# Recognition of a rubredoxin-type protein by a helical minibinder

The surface covered by the binder lay mainly on helices, where alanines, a glycine and a leucine sat among glutamines, and extended onto a loop bearing proline, valine, cysteine and glutamine. It belonged to the target, the rubredoxin-type Fe(Cys)4 protein of *Desulfocurvibacter africanus*.

Target sequence: MTEKTSENMRQALADTSLEAARNSVLAKLAQKSERPNAARLLKALALADEAQARRILALARGKLGGLDDGLRDLAQRKAQEDALRLKQEQALAEGRATEAALFGQILQAGRSHAELLTDPDKSPPVLFVCQICGYLIHTEAPENCPVCQAVRERFDKVE

Starting binder, 71 residues: MLLEELKEIAQEFGDKFSSEDWFLMRLAIKGEISGELVAAAYKDTVKKSPEFAKLLERFLKVYERYKKEKQ

This is the structural model for those sequences.
């Protein structure tokens, strides 16, 4: 495998992942602008970008590693807070309050992920996910997200 | 009791604090970031808004009292 191809795969993964998120945001903007055909197209493009990113990731990582290995790796990454804490502190020092809050919200939502990843086979049968910050809870969608204060209607049910 | 005073400060100034601002303020209350870092995060904002500057200064003064009394 050539060094250029490995680098190109990393770039393609980053590009398709970014485009998926960007097109999801544009779809919401198109909906708010009352352009439903554009919104539908952008939603479809976001799904297409996600499919491409999944395909690139599967090949680049050589993943026939077991699900258990993937779950342990994910749990370790979610429990590790140092990188996000450093990013938050740097943003604060630079006067970037909004970005600092974002890093802190990602960190706090990640704690809720790590808690459930301790024993994923005992995860409750219904989960609620805050569509704003990613906070995860299992009993019921709260009136307000404890991380970002989003209202209950912003929670997505996953069953 | 002091947490209620912080909430009253927020209510008095309406929506001058965004949800992101309140998130950082809650981190400061929990002791996860210092008041100095909060002040640094808003150094440019306070130059542009004297009203925000007064709100933030008032919040940080109450916050420092709250931290000491919680111990």

All structures and binding effects described here were computed, not measured. Each variant was built from, and compared with, the best design so far, called the working design.

## 1. F23L and L24I

F23L with L24I made for a worse predicted binder. On binder helix 2, F23 had covered target A101, G104, Q105, Q108 and V147, while L24 lay against target L92, A97, A100 and A101. The variant could not be placed reliably. Losing the broad ring or introducing β-branching may have spoiled the fit.

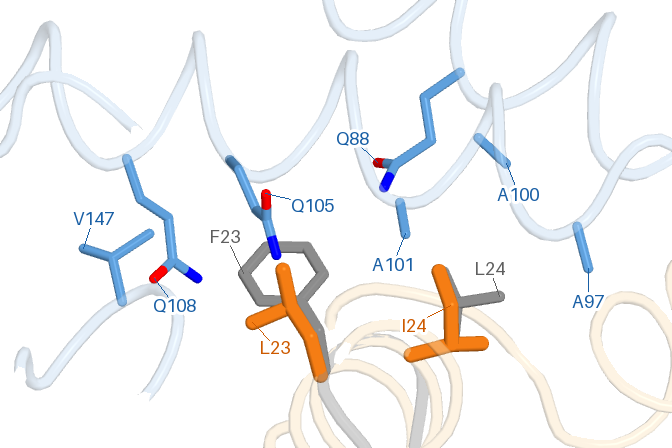
F23L and L24I overlaid on the earlier pose near target A97, A101 and V147, with old side chains gray, new ones orange and target residues blue. Here and below, any dashes link polar atoms that lie close in one sampled model; some don't hold up in repeat predictions, and the text doesn't count them.

## 2. L24I and I33L

The L24I, I33L form performed worse than the working design in the prediction. Binder L24 had nestled among the target's alanines, whereas loop residue I33 only grazed target Q88 and L92. No dependable pose emerged. Both changes preserved size and hydrophobicity, suggesting that shape mattered.

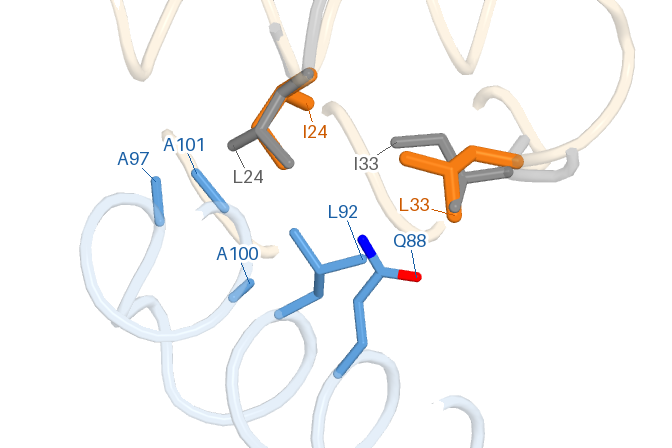
L24I and I33L near target Q88, L92 and A101.

## 3. K7E, R26K and E32K

The computed verdict on K7E, R26K and E32K was a loss. Binder K7 had lacked a steady partner, but R26 had hydrogen-bonded to the target's V147 backbone and E32 had formed a salt bridge with target R111. The new pose was uncertain; repulsion between binder K32 and that arginine was one possible cause.

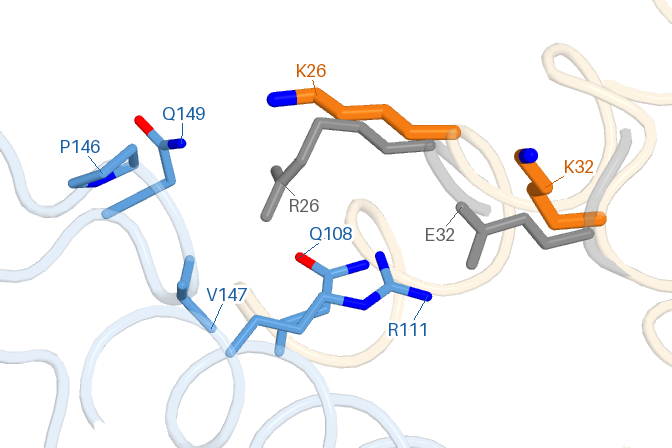
E32K and R26K near target R111 and V147.

## 4. E20Q and R26T

With E20Q and R26T, the modelled interaction was essentially unaffected, and the starting design was retained. Binder Q20 rested on target A101 as glutamate had, while T26 gave up the bond to the target's V147 backbone. Neither that bond nor the charge at position 20 appeared essential.

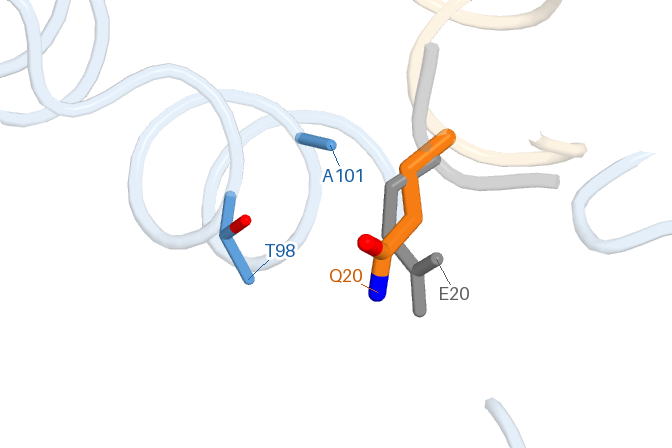
E20Q beside target T98 and A101.

## 5. E20A and A40K

With E20A and A40K, the binder ranked far higher in predicted binding and became the working design. Binder A20 only brushed target T98 and A101, while K40 gave helix 3 a new contact with target A93. Elsewhere, binder Q11 hydrogen-bonded to target Q149 and binder W22 settled on target V147 and C148, as R26 lost its bond. Trimming position 20 may have let the binder reseat, although neither change was tested alone.

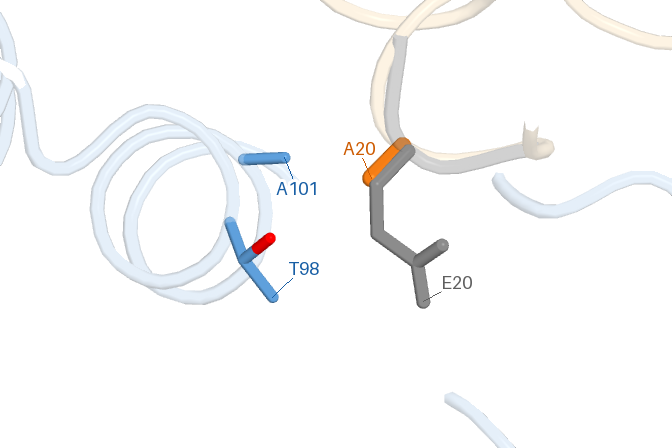
E20A beside target T98 and A101.

## 6. K40R and A41E

For K40R with A41E, the predicted result was a large loss of binding. Binder K40 had touched target A93; A41 had packed against target L92 and A97, with a backbone-to-backbone hydrogen bond to L92. No reliable pose was found. Such a close approach probably left little room for a charged glutamate.

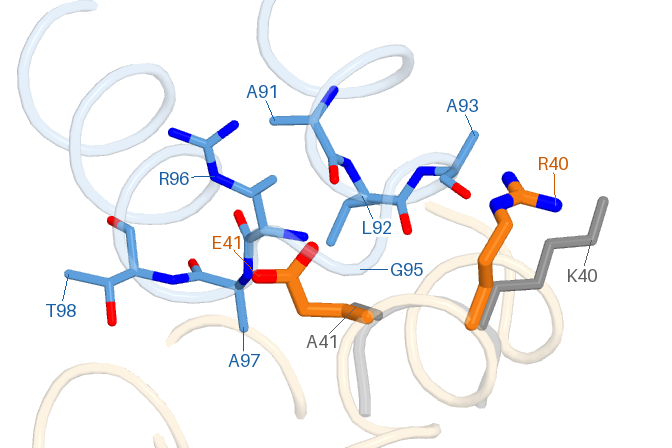
A41E and K40R overlaid on the earlier pose near target L92, A93 and A97.

## 7. A20M and K40R

A20M with K40R made for a poorer predicted binder. Binder M20 spread over target T98, A101, L102 and Q105, and R40 still met target A93. However, binder Q11 and W22 lost contacts with the target loop while R26 regained its bond. The extra local packing seemingly shifted the binder back toward its earlier seating.

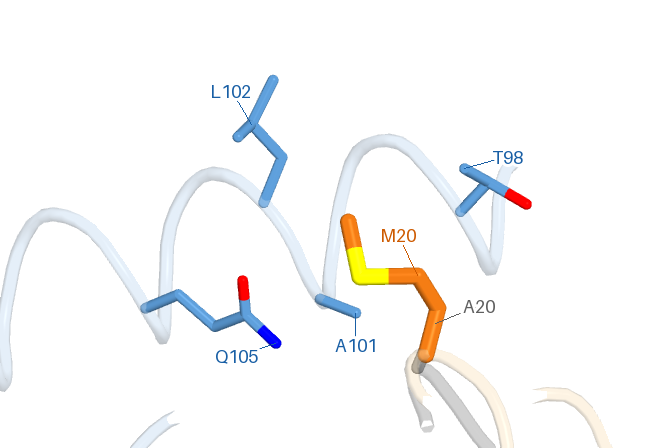
A20M among target T98, A101, L102 and Q105.

## 8. Q11P and L27A

The Q11P, L27A form was predicted to perform far worse than the working design. Binder P11 lost the hydrogen bond to target Q149, and A27 lost leucine's light touch on target Q88 and Q108. Binder W22 also left the target loop, where R26 took its place. Proline, which lacks a backbone NH, may additionally have disturbed helix 1.

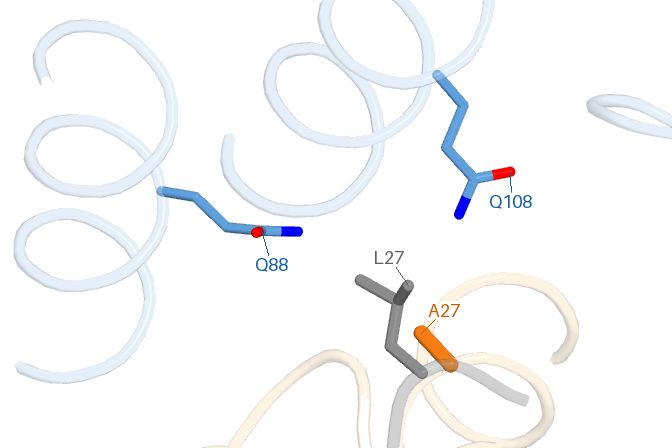
L27A near target Q88 and Q108.

## 9. A20E and L37F

The binding prediction for A20E with L37F was a heavy loss. Binder A20 had skimmed target T98 and A101, and L37 had leaned on target L92. The variant had no trustworthy pose, so crowding by either larger side chain remained a conjecture.

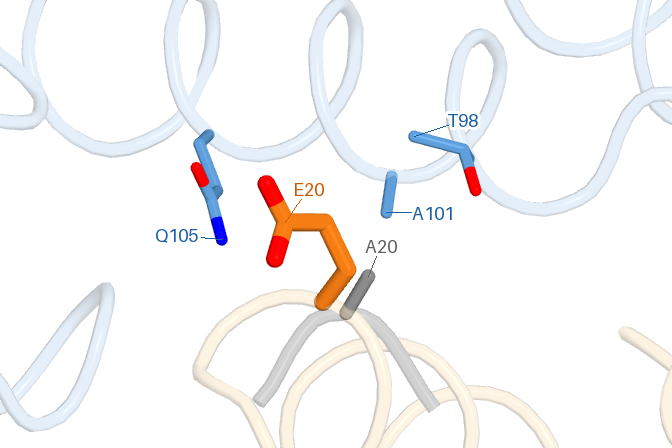
A20E near target T98, A101 and Q105.

## 10. L37M and A41L

With L37M and A41L, the modelled interaction suffered. Binder M37 still met target L92, and L41 reached target L92, G95 and A97 but lost the backbone hydrogen bond. Binder F23 parted from target V147, and binder L24 from target L92 and A100. Bulk at position 41 plausibly propped the interface open.

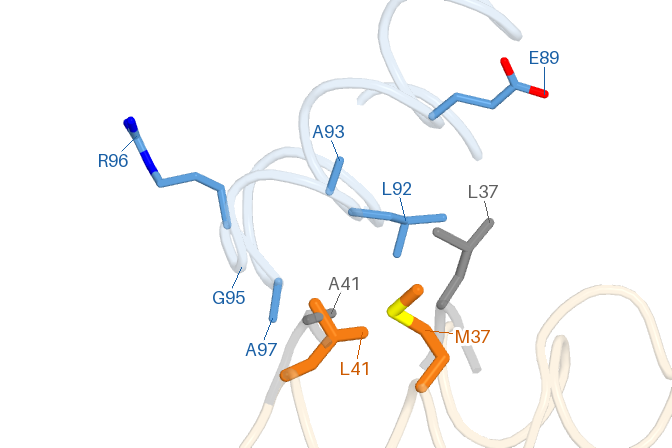
A41L and L37M near target L92, G95 and A97.

## 11. F23L and A41R

With F23L and A41R, predicted binding ranked far below that of the working design. The binder lost the ring bridging the target's helix and V147, and acquired a long, charged side chain where alanine had fitted against target L92. Either could explain why no convincing pose emerged.

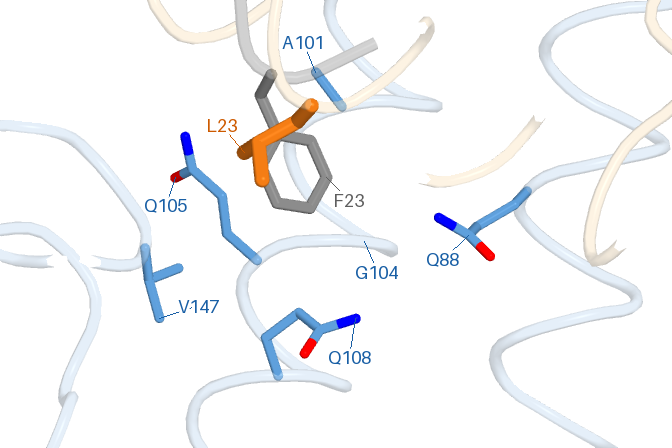
F23L near target A101, G104, Q105 and V147.

## 12. M1S, D21H and L27Q

For M1S, D21H and L27Q, the computed result was a gain, and all three entered the working design. Binder Q27 hydrogen-bonded to target Q88, which leucine had merely grazed. Binder H21 made a new, faint contact with target T98, and position 1 stayed disengaged. Pairing the two amides was the likeliest benefit, though it was not isolated.

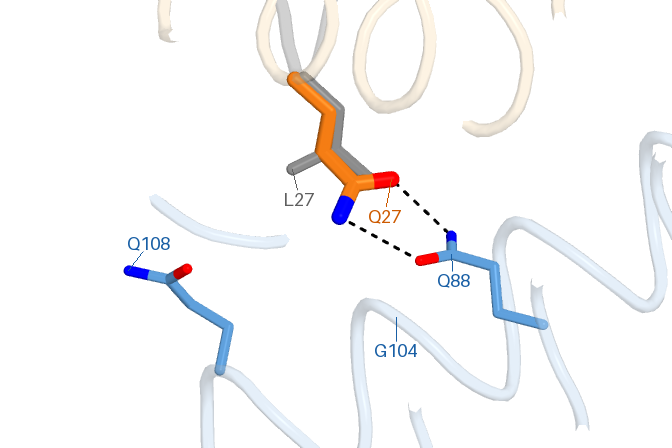
L27Q near target Q88, G104 and Q108.

## 13. A20E, K40R and Y42F

A20E, K40R and Y42F made for a much worse predicted binder. Binder E20 pressed against target T98 and A101, R40 lost touch with target A93, and F42 kept tyrosine's contact with target A97. Partly burying a carboxylate may have been costly, as may the lost contact at position 40.

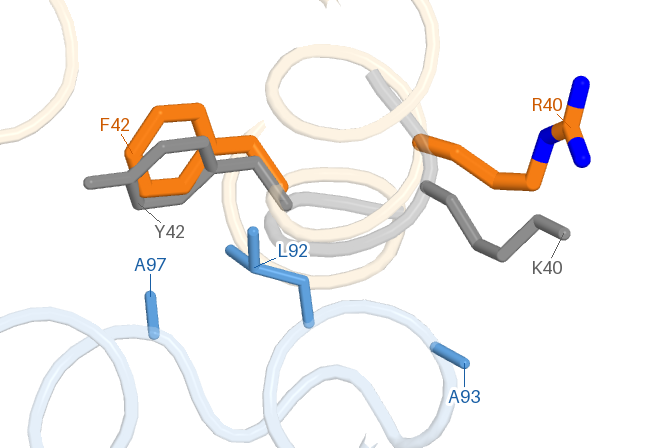
K40R and Y42F near target L92, A93 and A97.

## 14. W22V and A41M

The W22V, A41M form performed far worse in the prediction. Binder W22 had covered target V147, C148 and Q149, and A41 had sat tightly against target L92. The new placement was unreliable, but valine was probably too small for the first role, or methionine too large for the second.

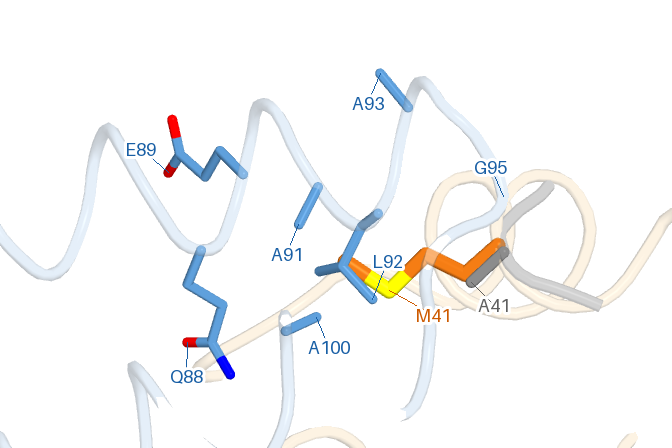
A41M overlaid on the earlier pose near target L92, A93 and G95.

## 15. L37A and Y42S

The computed call for L37A with Y42S was a loss. Binder A37 scarcely reached target L92, and S42 no longer engaged target A97, although binder A41 picked up that contact. Removing two large side chains presumably left helix 3 with too little packing.

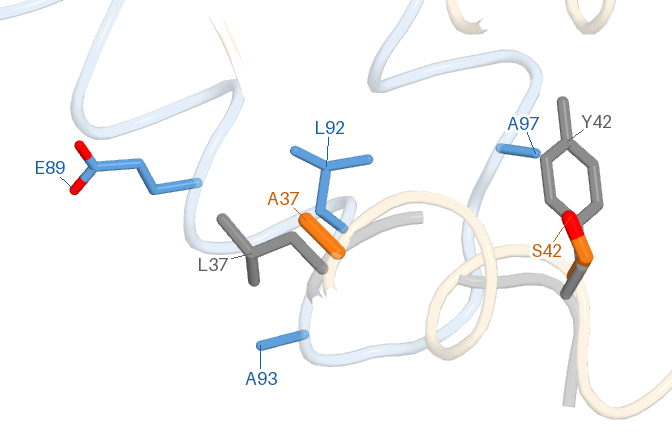
L37A and Y42S near target L92 and A97.

## 16. A20V, F23Y and Q27Y

With A20V, F23Y and Q27Y, the predicted interaction suffered greatly. Binder V20 packed against target T98. Binder Y23 hydrogen-bonded to the target's G104 backbone but left V147, and binder Y27 traded the bond to target Q88 for packing on Q108. A new salt bridge between binder E32 and target R85 hinted that the added bulk had shifted the binder.

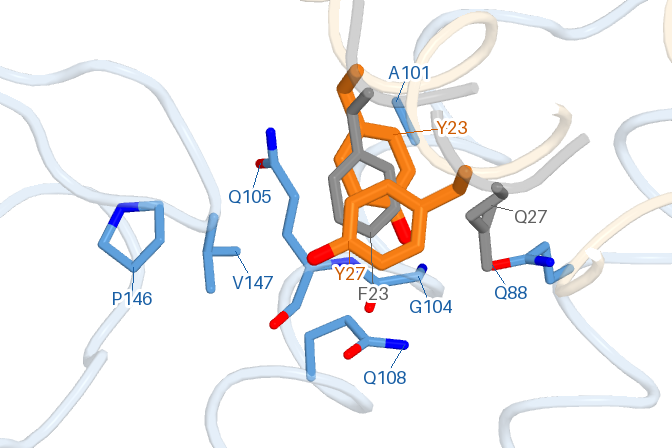
F23Y and Q27Y near target Q88, G104, Q108 and V147.

## 17. L37A and D44P

With L37A and D44P, the binder ranked higher in predicted binding and became the working design. Binder A37 again only brushed target L92, and A41 again gained target A97. Binder P44 rested on target G95, where aspartate had made no lasting contact. Since L37A had also appeared in a losing variant, the fit of a proline ring against glycine's exposed backbone was a plausible but unproven explanation.

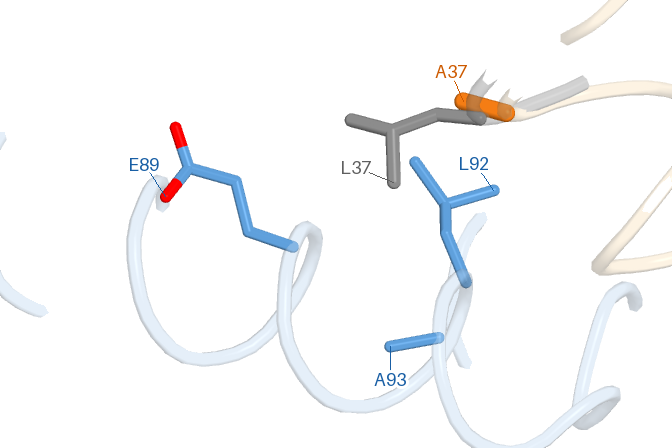
L37A near target E89, L92 and A93.

## 18. K7E and M25A

For K7E with M25A, the predicted result was approximate parity, and neither change was kept. Neither position engaged the target steadily, before or after. Distant shifts apparently cancelled out: for example, binder A41 regained its backbone bond to target L92, while binder S19 lost one to the target's C148 backbone.

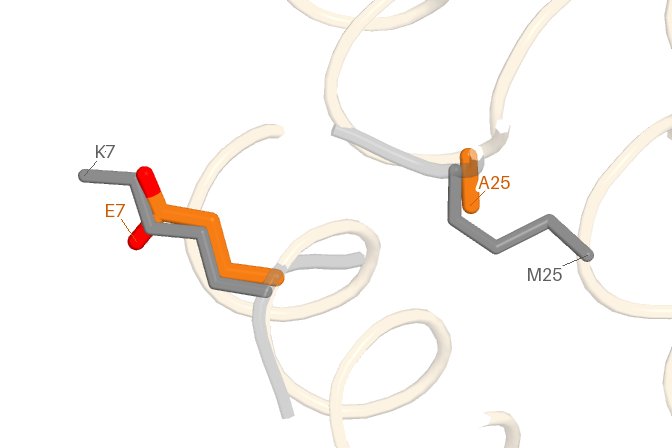
K7E and M25A, with no target residue near enough to draw.

## The final design and the target's preferences

Variant 17 was the best overall, with a confidently modelled interface and far better predicted binding than the start. It carried M1S, E20A, D21H, L27Q, L37A, A40K and D44P.

Final sequence: SLLEELKEIAQEFGDKFSSAHWFLMRQAIKGEISGEAVAKAYKPTVKKSPEFAKLLERFLKVYERYKKEKQ

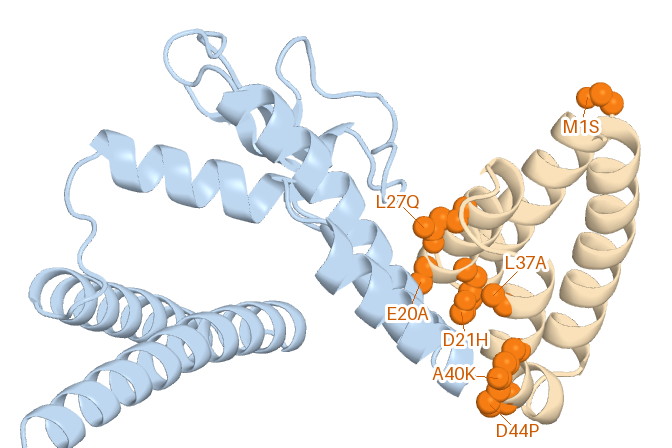
The final complex, with the target pale blue, the binder pale orange and side chains differing from the start as orange spheres.

The predictions favored a hydrophobic center on binder helix 2, with phenylalanine at 23 over target G104 and its neighbors, leucine at 24 against target L92, A97 and A101, and tryptophan at 22 on the target loop. Neutral polar side chains suited the rim, where binder Q11, S19 and Q27 bonded to target Q149, the C148 backbone and Q88, respectively. Binder I33, K40, A41, Y42 and P44 covered the target from L92 to A97.

They also favored alanine at binder positions 20 and 41, where the target seemed to leave little room, and tolerated it at 37. Enlarging either of the first two, replacing F23, or introducing L24I or K40R always accompanied weaker predicted binding, although each was tried only alongside other changes.